Side-chain preferences at a nanobody interface with bleomycin resistance protein

The starting design is a nanobody (VHH) of 123 residues, modelled against a helix and a neighbouring strand of a bacterial bleomycin resistance protein. The structures and binding effects described here, however plausible, are predictions and have not been measured.

Target sequence: MEWNPLVPELTVTELARSLRFYVDGVGFAVRYTREDPPFAYLDLDGAQIMLEQDHESAWVTAAPEHPRGRGLNLQIEVPDVSAARDRLLAAGHDAFRELHESRSRVGDGWESQREYLVLDPDGYLIRLVQIL

Starting nanobody sequence: EVQLLESGGGEVQPGGSLRLSCAASGFTLSSYIMSWYRQAPGKQREWVSTILFEGFKLYAESVKGRFTISRDNAKNTLYLQMSSLRAEDTAVYYCARSKEGFVEGGGAGVDVWGQGTLVTVKP

Predicted structure:
């Protein structure tokens, strides 16, 4: 497995709950895992994140408070944002911002994308994007 | 002494079901990453399913929807419930313990293996 040069690590209150969100909901695969502390390295077509369960020696700048990651969001390209949205809604994760489409200027042309915003179980803001 | 002992293998018709058991001794099963692997004749050992420390379950695509991994902490026993069995599921199934490791690997990071139990799905 090739590790990306930049991989966000999110501290989480309960790893299994976060895995239900990212693996079952969003569609990530677990590439590497460790149990002390509980940790997972996730990959979705080259988008990579790490999840580490809270522990006393964690590198945190202050005691985390819900919603976590204030001022940060993660844009994650997914193959089918509508399918991910449906799985997340079925699991009880409501939209932060409902499914919408937008167009962005890319060089001399335009590129359309479909986007869905959702909070993960610890309040991290996740922007799921499908390039159209 | 740390040991893993598999049981429950046997012959079954296509579409049938089996439940494999893996009794753990010498350690607390719920404190480790527990997995099932299988090896068909002439093939490399392949990952089947993993249950993580907190009970989250992972499955190989070839078995997703048909196999269920579970554990009974009171009995210190890991299970693999197999249903809708197919000829390609024929293999020796191994129980495995690890503290870390790559998913979908051939067992890198496994520190204890069971002896295996044979599952044969008749044509």
């Amino acid at each position: 497995m090739e590790w990306n040069p930049l991989v966000p690590e999110l501290t989480v209150t309960e790893l299994a709950r976060s895995l239900r969100f990212y693996v079952d909901g969003v569609g990530f695969a677990v590439r590497y895992t460790r149990e002390d502390p509980p940790f997972a390295y996730l990959d979705l077509d080259g988008a990579q994140i790490m999840l580490e369960q809270d522990h006393e020696s964690a590198w945190v700048t202050a005691a985390p408070e819900h919603p976590r990651g204030r001022g940060l969001n993660l844009q994650i390209e997914v193959p089918d944002v509508s399918a991910a949205r449906d799985r997340l809604l079925a699991a009880g994760h409501d939209a932060f911002r409902e499914l919408h489409e937008s167009r962005s200027r890319v060089g001399d042309g335009w590129e359309s994308q479909r986007e869905y915003l959702v909070l993960d179980p610890d309040g991290y803001l996740i922007r799921l994007v499908q390039i159209l | 002494e740390v040991q893993l002992l598999e049981s429950g293998g046997g012959e079954v018709q296509p579409g049938g079901s089996l439940r494999l058991s893996c009794a753990a001794s010498g350690f607390t099963l719920s404190s480790y990453i527990m997995s099932w692997y299988r090896q068909a004749p002439g093939k490399q050992r392949e990952w089947v399913s993993t249950i993580l420390f907190e009970g989250f379950k992972l499955y190989a695509e070839s078995v997703k929807g048909r196999f269920t991994i579970s554990r009974d902490n009171a009995k210190n026993t890991l299970y693999l419930q197999m249903s809708s069995l197919r000829a390609e599921d024929t293999a020796v199934y191994y129980c495995a313990r690890s503290k870390e490791g790559f998913v979908e690997g051939g067992g890198a990071g496994v520190d204890v293996w069971g002896q295996g139990t044979l599952v044969t799905v008749k044509p």

Residues are numbered sequentially along each chain, not by an antibody scheme. The nanobody's CDR3 runs alongside the target strand, with Lys99, Gly101 and Val103 making backbone-to-backbone hydrogen bonds to target Glu35, Thr33 and Arg31, respectively. In the same loop, Glu100 contacts target Tyr32 and Arg34, Phe102 rests on target Met1 and Tyr32, and Glu104 forms a salt bridge with target Arg31.

CDR2 lays Phe56 against the target helix at Ala16, Leu19, Arg20, Val23 and Asp24, while Glu54 meets target Leu15 and Gln53. Nanobody Leu52, Phe53 and Leu58, with Ile33 of CDR1, cover parts of the strand and the loop that follows it. Each mutant is made from and compared with the incumbent, the best design so far.

(1) Glu104Asp, in CDR3, comes out behind the starting design in the prediction. Glutamate pairs with target Arg31, whereas the mutant cannot be placed on the target with confidence. Aspartate keeps the charge but is one methylene shorter, so reach may matter here.

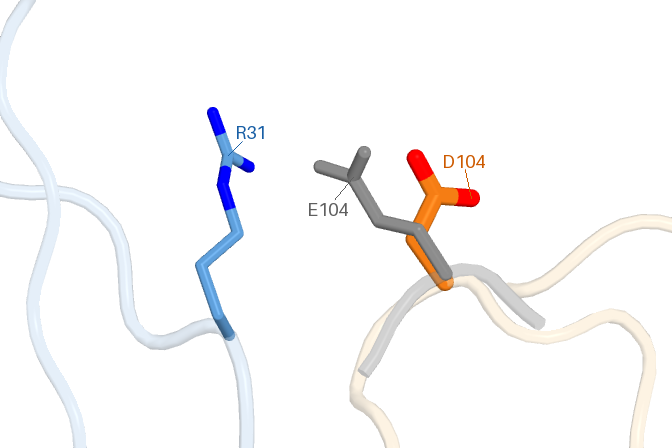
Glu104Asp beside target Arg31, with the old side chain in gray, the new one in orange and the target in blue. Here and below, any dashes link polar atoms that lie close in one sampled model; only those that persist from model to model count as bonds in the text.

(2) Gly101Glu is expected to reduce affinity sharply. This CDR3 glycine bonds through its backbone to target Thr33, and no reliable binding mode emerges once it is replaced. Glutamate could in principle make the same bond, which suggests that the difficulty lies in bringing a charged side chain against the strand.

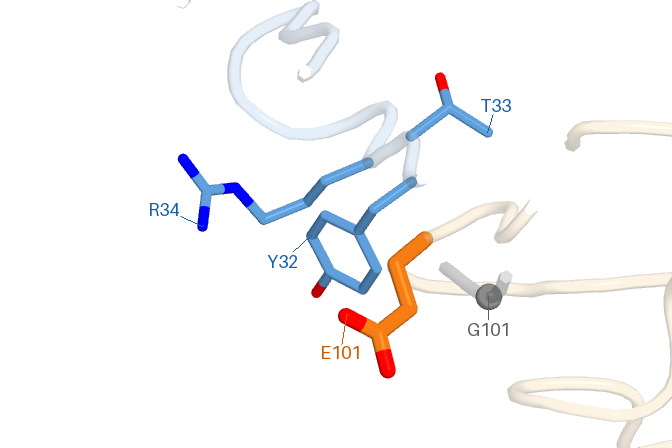
Gly101Glu laid onto the earlier design's pose, with target Tyr32, Thr33 and Arg34.

(3) With Phe56Met, the design falls far behind in the prediction. The CDR2 ring lies along the target helix from Ala16 to Asp24, but the methionine mutant has no well-defined placement. Hydrophobicity alone seems insufficient, perhaps because a flexible chain cannot reproduce a broad, rigid aromatic face.

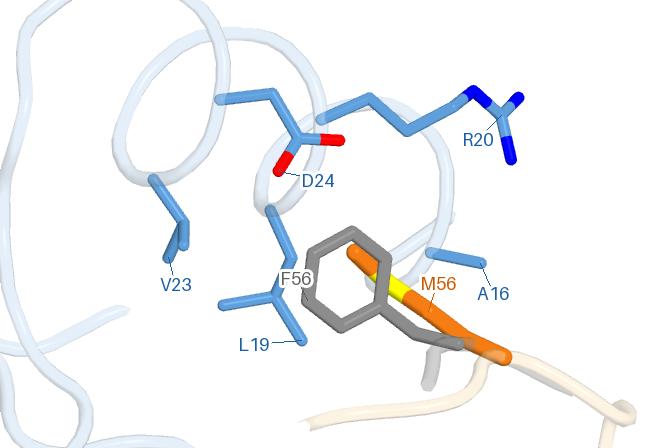
Phe56Met with target Ala16, Leu19, Arg20, Val23 and Asp24.

(4) A large reduction in affinity is expected from Glu104Ile. Isoleucine cannot form the salt bridge to target Arg31, and the modelled complex becomes uncertain. The penalty exceeds that of aspartate, plausibly because the charge is gone and a branched, nonpolar group occupies a polar site.

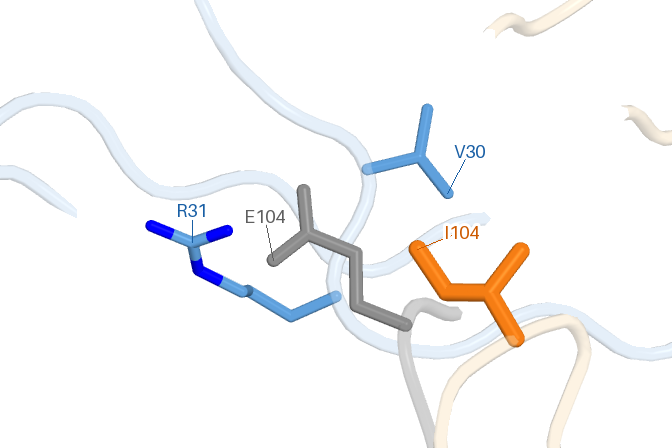
Glu104Ile superimposed on the earlier design's pose, with target Val30 and Arg31.

(5) Ser31Lys, in CDR1, comes out ahead in the prediction and becomes the incumbent. Serine and lysine both only graze target Glu35, so direct contact does not explain the gain. Elsewhere, nanobody Glu54 now packs against target Ala16, and nanobody Phe102 reaches target Trp3. A small shift in seating, or longer-range attraction to Glu35, may contribute.

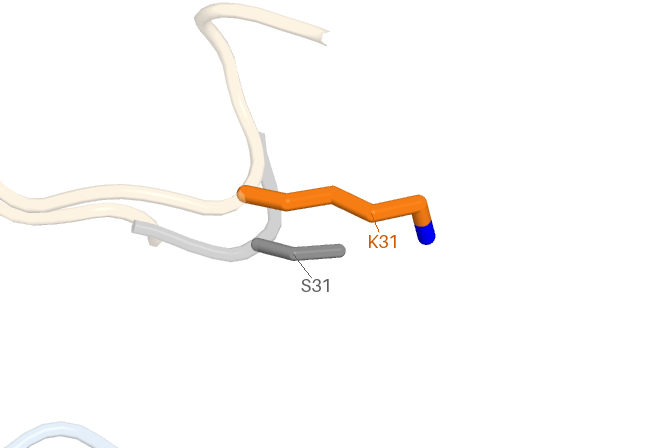
Ser31Lys, with no target residue near enough to be drawn.

(6) Phe102Ser leaves the design far behind the Lys31 incumbent in the prediction. The CDR3 phenylalanine touches target Met1, Trp3 and Tyr32, and without it the nanobody has no dependable position. A small hydroxyl side chain is probably unable to cover this hydrophobic, largely aromatic patch.

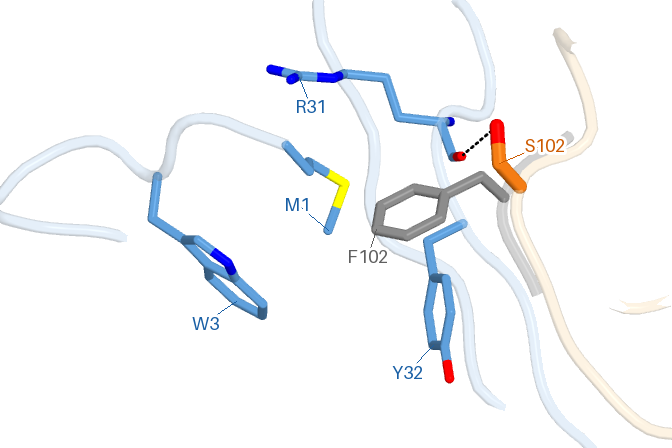
Phe102Ser with target Met1, Trp3, Arg31 and Tyr32.

(7) Glu104Asp, now made alongside Lys31, is again expected to reduce affinity. This time the complex can be interpreted: the salt bridge to target Arg31 disappears, and aspartate finds no lasting partner. Nanobody Glu54 also loses its packing against target Ala16. The result supports the inference that the shorter acid cannot reach the arginine well.

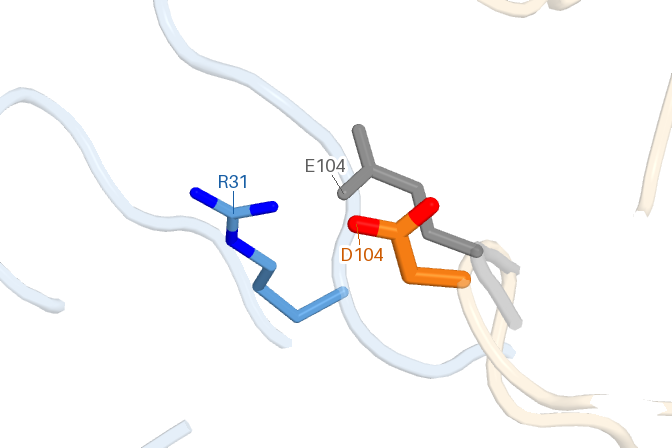
Glu104Asp beside target Arg31.

(8) The prediction puts Val103Ala far behind the incumbent. This CDR3 valine lies against target Val30 and Arg31 while bonding to the backbone of Arg31, and the mutant yields no trustworthy complex. Alanine retains the same backbone groups, so the loss likely reflects reduced packing, a weaker preference for extended conformations, or both.

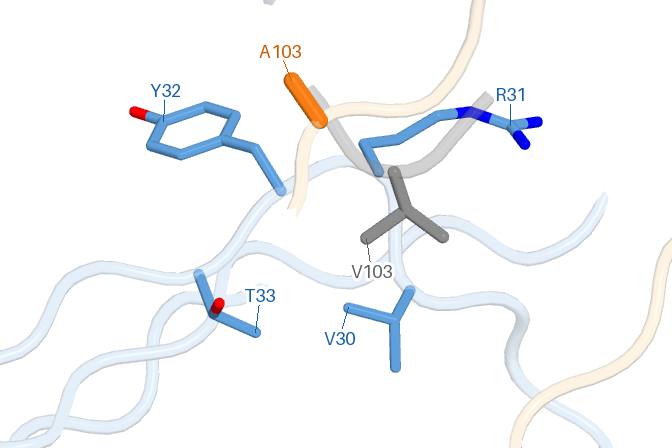
Val103Ala with target Val30, Arg31, Tyr32 and Thr33.

(9) Phe102Arg is expected to reduce affinity greatly. The ring's contacts with target Met1, Trp3 and Tyr32 give way to an uncertain arrangement. Arginine supplies the bulk that serine lacks, but its charge is presumably ill suited to a nonpolar patch near target Arg31.

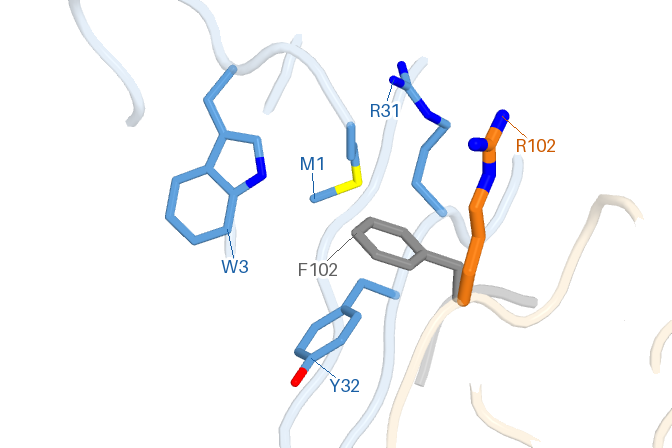
Phe102Arg with target Met1, Trp3, Arg31 and Tyr32.

(10) Lys99Tyr, in CDR3, comes out behind in the prediction. Lysine shares a backbone hydrogen bond with target Glu35, and the tyrosine mutant is not confidently positioned. That bond does not itself explain a side-chain preference, although a positive charge may be useful near target Glu35 and Asp36.

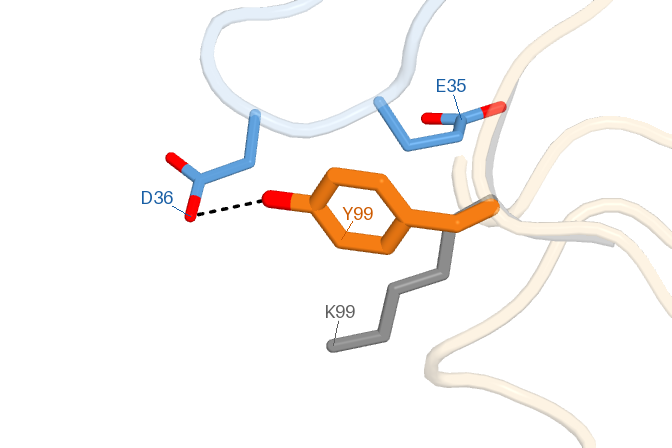
Lys99Tyr with target Glu35 and Asp36.

(11) Reduced affinity is also expected for Phe102Tyr. Tyrosine keeps the contacts with target Met1 and Tyr32 but loses Trp3, and nanobody Glu54 gives up a hydrogen bond to the backbone of target Ala16. Retaining the ring probably makes this milder than serine or arginine, while the added hydroxyl appears to disturb the fit.

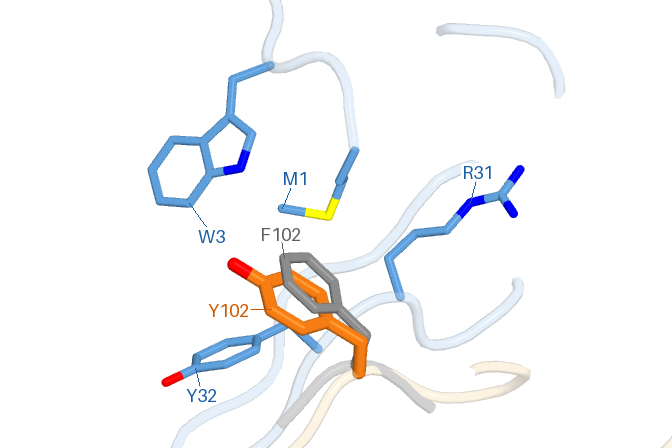
Phe102Tyr with target Met1, Trp3, Arg31 and Tyr32.

(12) Phe56Tyr falls behind the incumbent in the prediction. Tyrosine adds hydrogen bonds to target Asp24 and the backbone of Leu19 and still rests on Leu19 and Arg20, but it no longer packs against Val23 or Asp24. Nanobody Glu54 also loses its hold on target Ala16, as does Phe102 on target Trp3. The new polar bonds apparently do not repay the lost contacts.

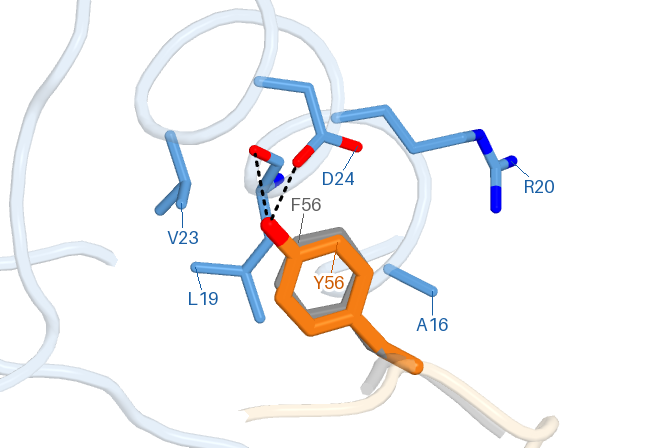
Phe56Tyr with target Ala16, Leu19, Arg20, Val23 and Asp24.

(13) Glu54Phe, in CDR2, is expected to reduce affinity by a wide margin. In the incumbent, glutamate lies against target Ala16 and hydrogen-bonds to its backbone near the start of the helix. The mutant has no reliable placement, possibly because a bulky ring crowds the site and cannot accept that bond.

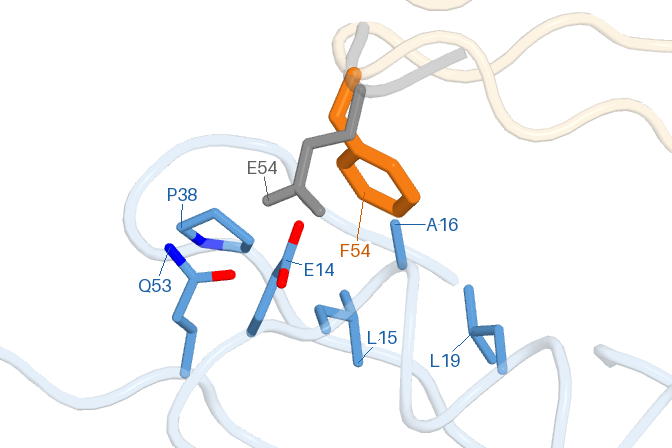
Glu54Phe with target Glu14, Leu15, Ala16, Leu19, Pro38 and Gln53.

(14) Phe56Gly comes out far behind in the prediction. It removes the side chain that covers target Leu19, Arg20, Val23 and Asp24, leaving the binding mode unresolved. Lost packing is the likely cause, and greater flexibility in CDR2 may add to it.

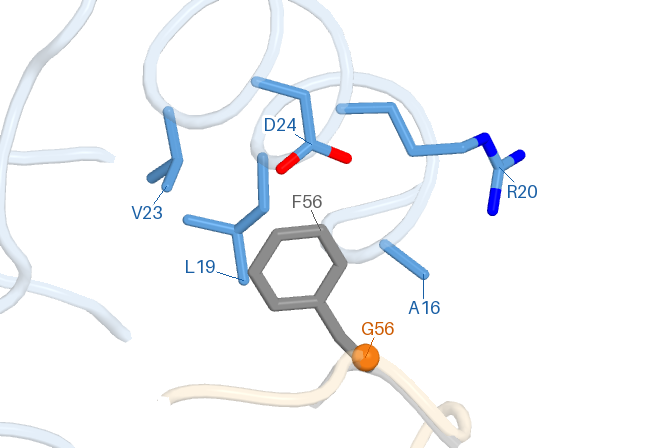
Phe56Gly laid onto the earlier design's pose, with target Ala16, Leu19, Arg20, Val23 and Asp24.

(15) For Leu52Glu, the expected reduction in affinity is large. The CDR2 leucine sits against target Thr33, and no convincing complex is obtained with glutamate. With target Leu19 and Val30 also nearby, a carboxylate would probably shed water without gaining a compensating partner.

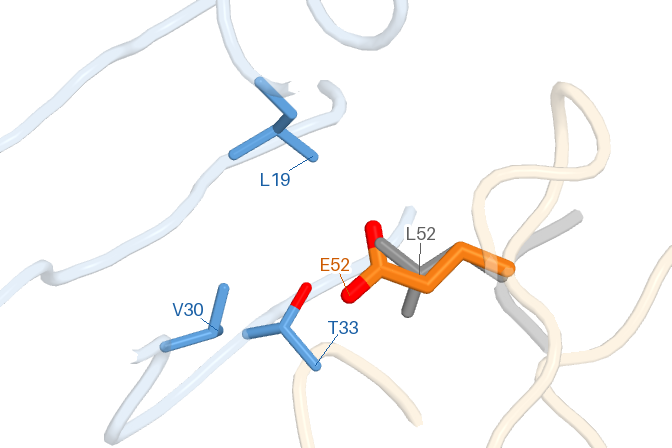
Leu52Glu superimposed on the earlier design's pose, with target Leu19, Val30 and Thr33.

(16) Glu54Asp comes out behind in the prediction, so the incumbent still carries Ser31Lys alone. Aspartate preserves both the packing against target Ala16 and the hydrogen bond to its backbone. This may be why it costs less than phenylalanine, but the contacts do not explain the preference for glutamate.

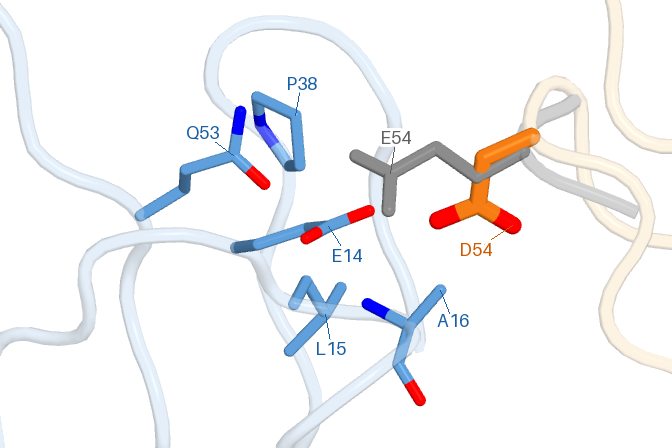
Glu54Asp with target Glu14, Leu15, Ala16, Pro38 and Gln53.

(17) Gly101Leu is expected to enhance affinity and joins Ser31Lys in the incumbent. Leucine keeps the backbone bond to target Thr33 and adds packing against that residue. The gain comes despite CDR3 losing contacts elsewhere: Phe102 with target Trp3, Val103 with target Val30, and the Glu104 salt bridge with target Arg31. Set beside Gly101Glu, this suggests that the site has room for a side chain but favors a nonpolar one.

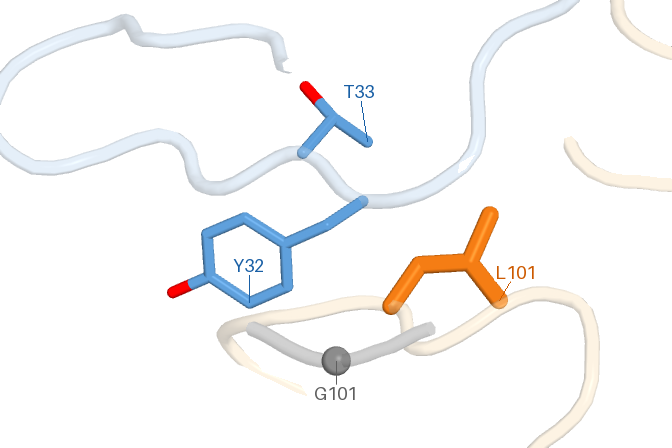
Gly101Leu with target Tyr32 and Thr33.

(18) Phe53Pro, in CDR2, comes out ahead of the Ser31Lys/Gly101Leu incumbent in the prediction and is retained. Phenylalanine packs against target Glu35 and bonds to it through its own backbone, whereas proline only brushes it. Nanobody Lys99 now packs against Glu35 instead. This exchange does not clearly account for the gain, and proline may also help by restricting the loop's conformation.

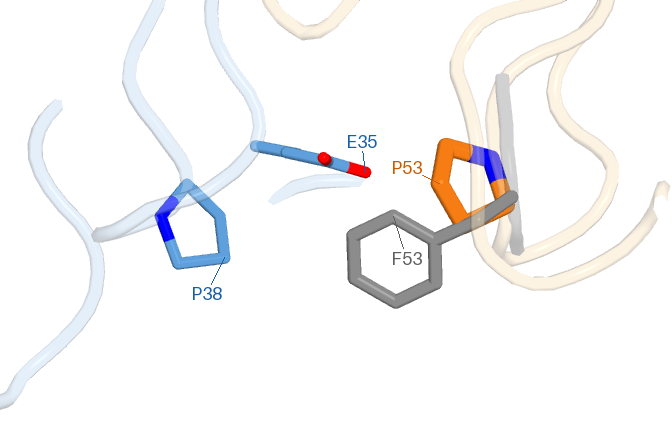
Phe53Pro with target Glu35 and Pro38.

The best design of the series is Ser31Lys/Phe53Pro/Gly101Leu. It comes out far ahead of the starting design in the prediction, and its interface is modelled with moderate confidence.

Final nanobody sequence: EVQLLESGGGEVQPGGSLRLSCAASGFTLSKYIMSWYRQAPGKQREWVSTILPEGFKLYAESVKGRFTISRDNAKNTLYLQMSSLRAEDTAVYYCARSKELFVEGGGAGVDVWGQGTLVTVKP

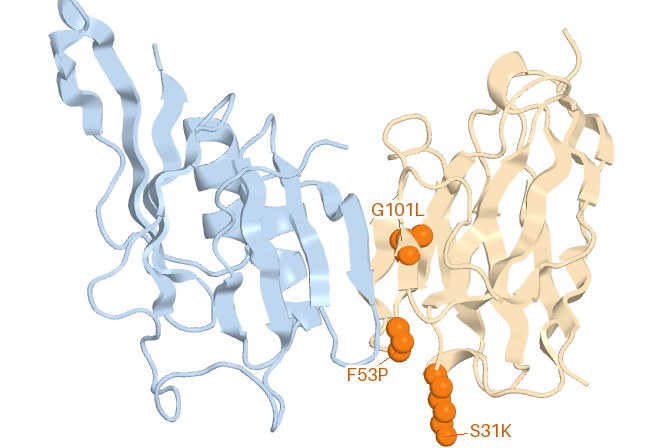
The whole final complex, with the target in pale blue, the nanobody in pale orange and the side chains that differ from the start as orange spheres.

Taken together, the predictions favor a binder that pairs its backbone with the target from Arg31 to Glu35 while covering the adjacent helix. Nanobody positions 99, 101 and 103 provide the pairing, with lysine preferred to tyrosine at 99, leucine to glycine or glutamate at 101, and valine to alanine at 103. Phenylalanine is the best residue tried both at 56, against the helix, and at 102, against target Tyr32. Glutamate is favored at 54, beside target Ala16. Nanobody Ile33, Leu58 and Glu100 also contribute contacts, but their preferences are untested.

At the margins, the predictions favor lysine at nanobody position 31 and proline at 53, although neither makes much contact. Leu52 and Glu104 outperform their tested replacements in earlier backgrounds, yet neither is among the final contacts, so the salt bridge in particular appears to be tradable. The changes to avoid are shrinking or removing the side chains at 56, 102 and 103, introducing charge at 52, 101 or 102, and making the glutamates at 54 and 104 shorter or nonpolar. Even a hydroxyl added to Phe56 or Phe102 is expected to reduce affinity.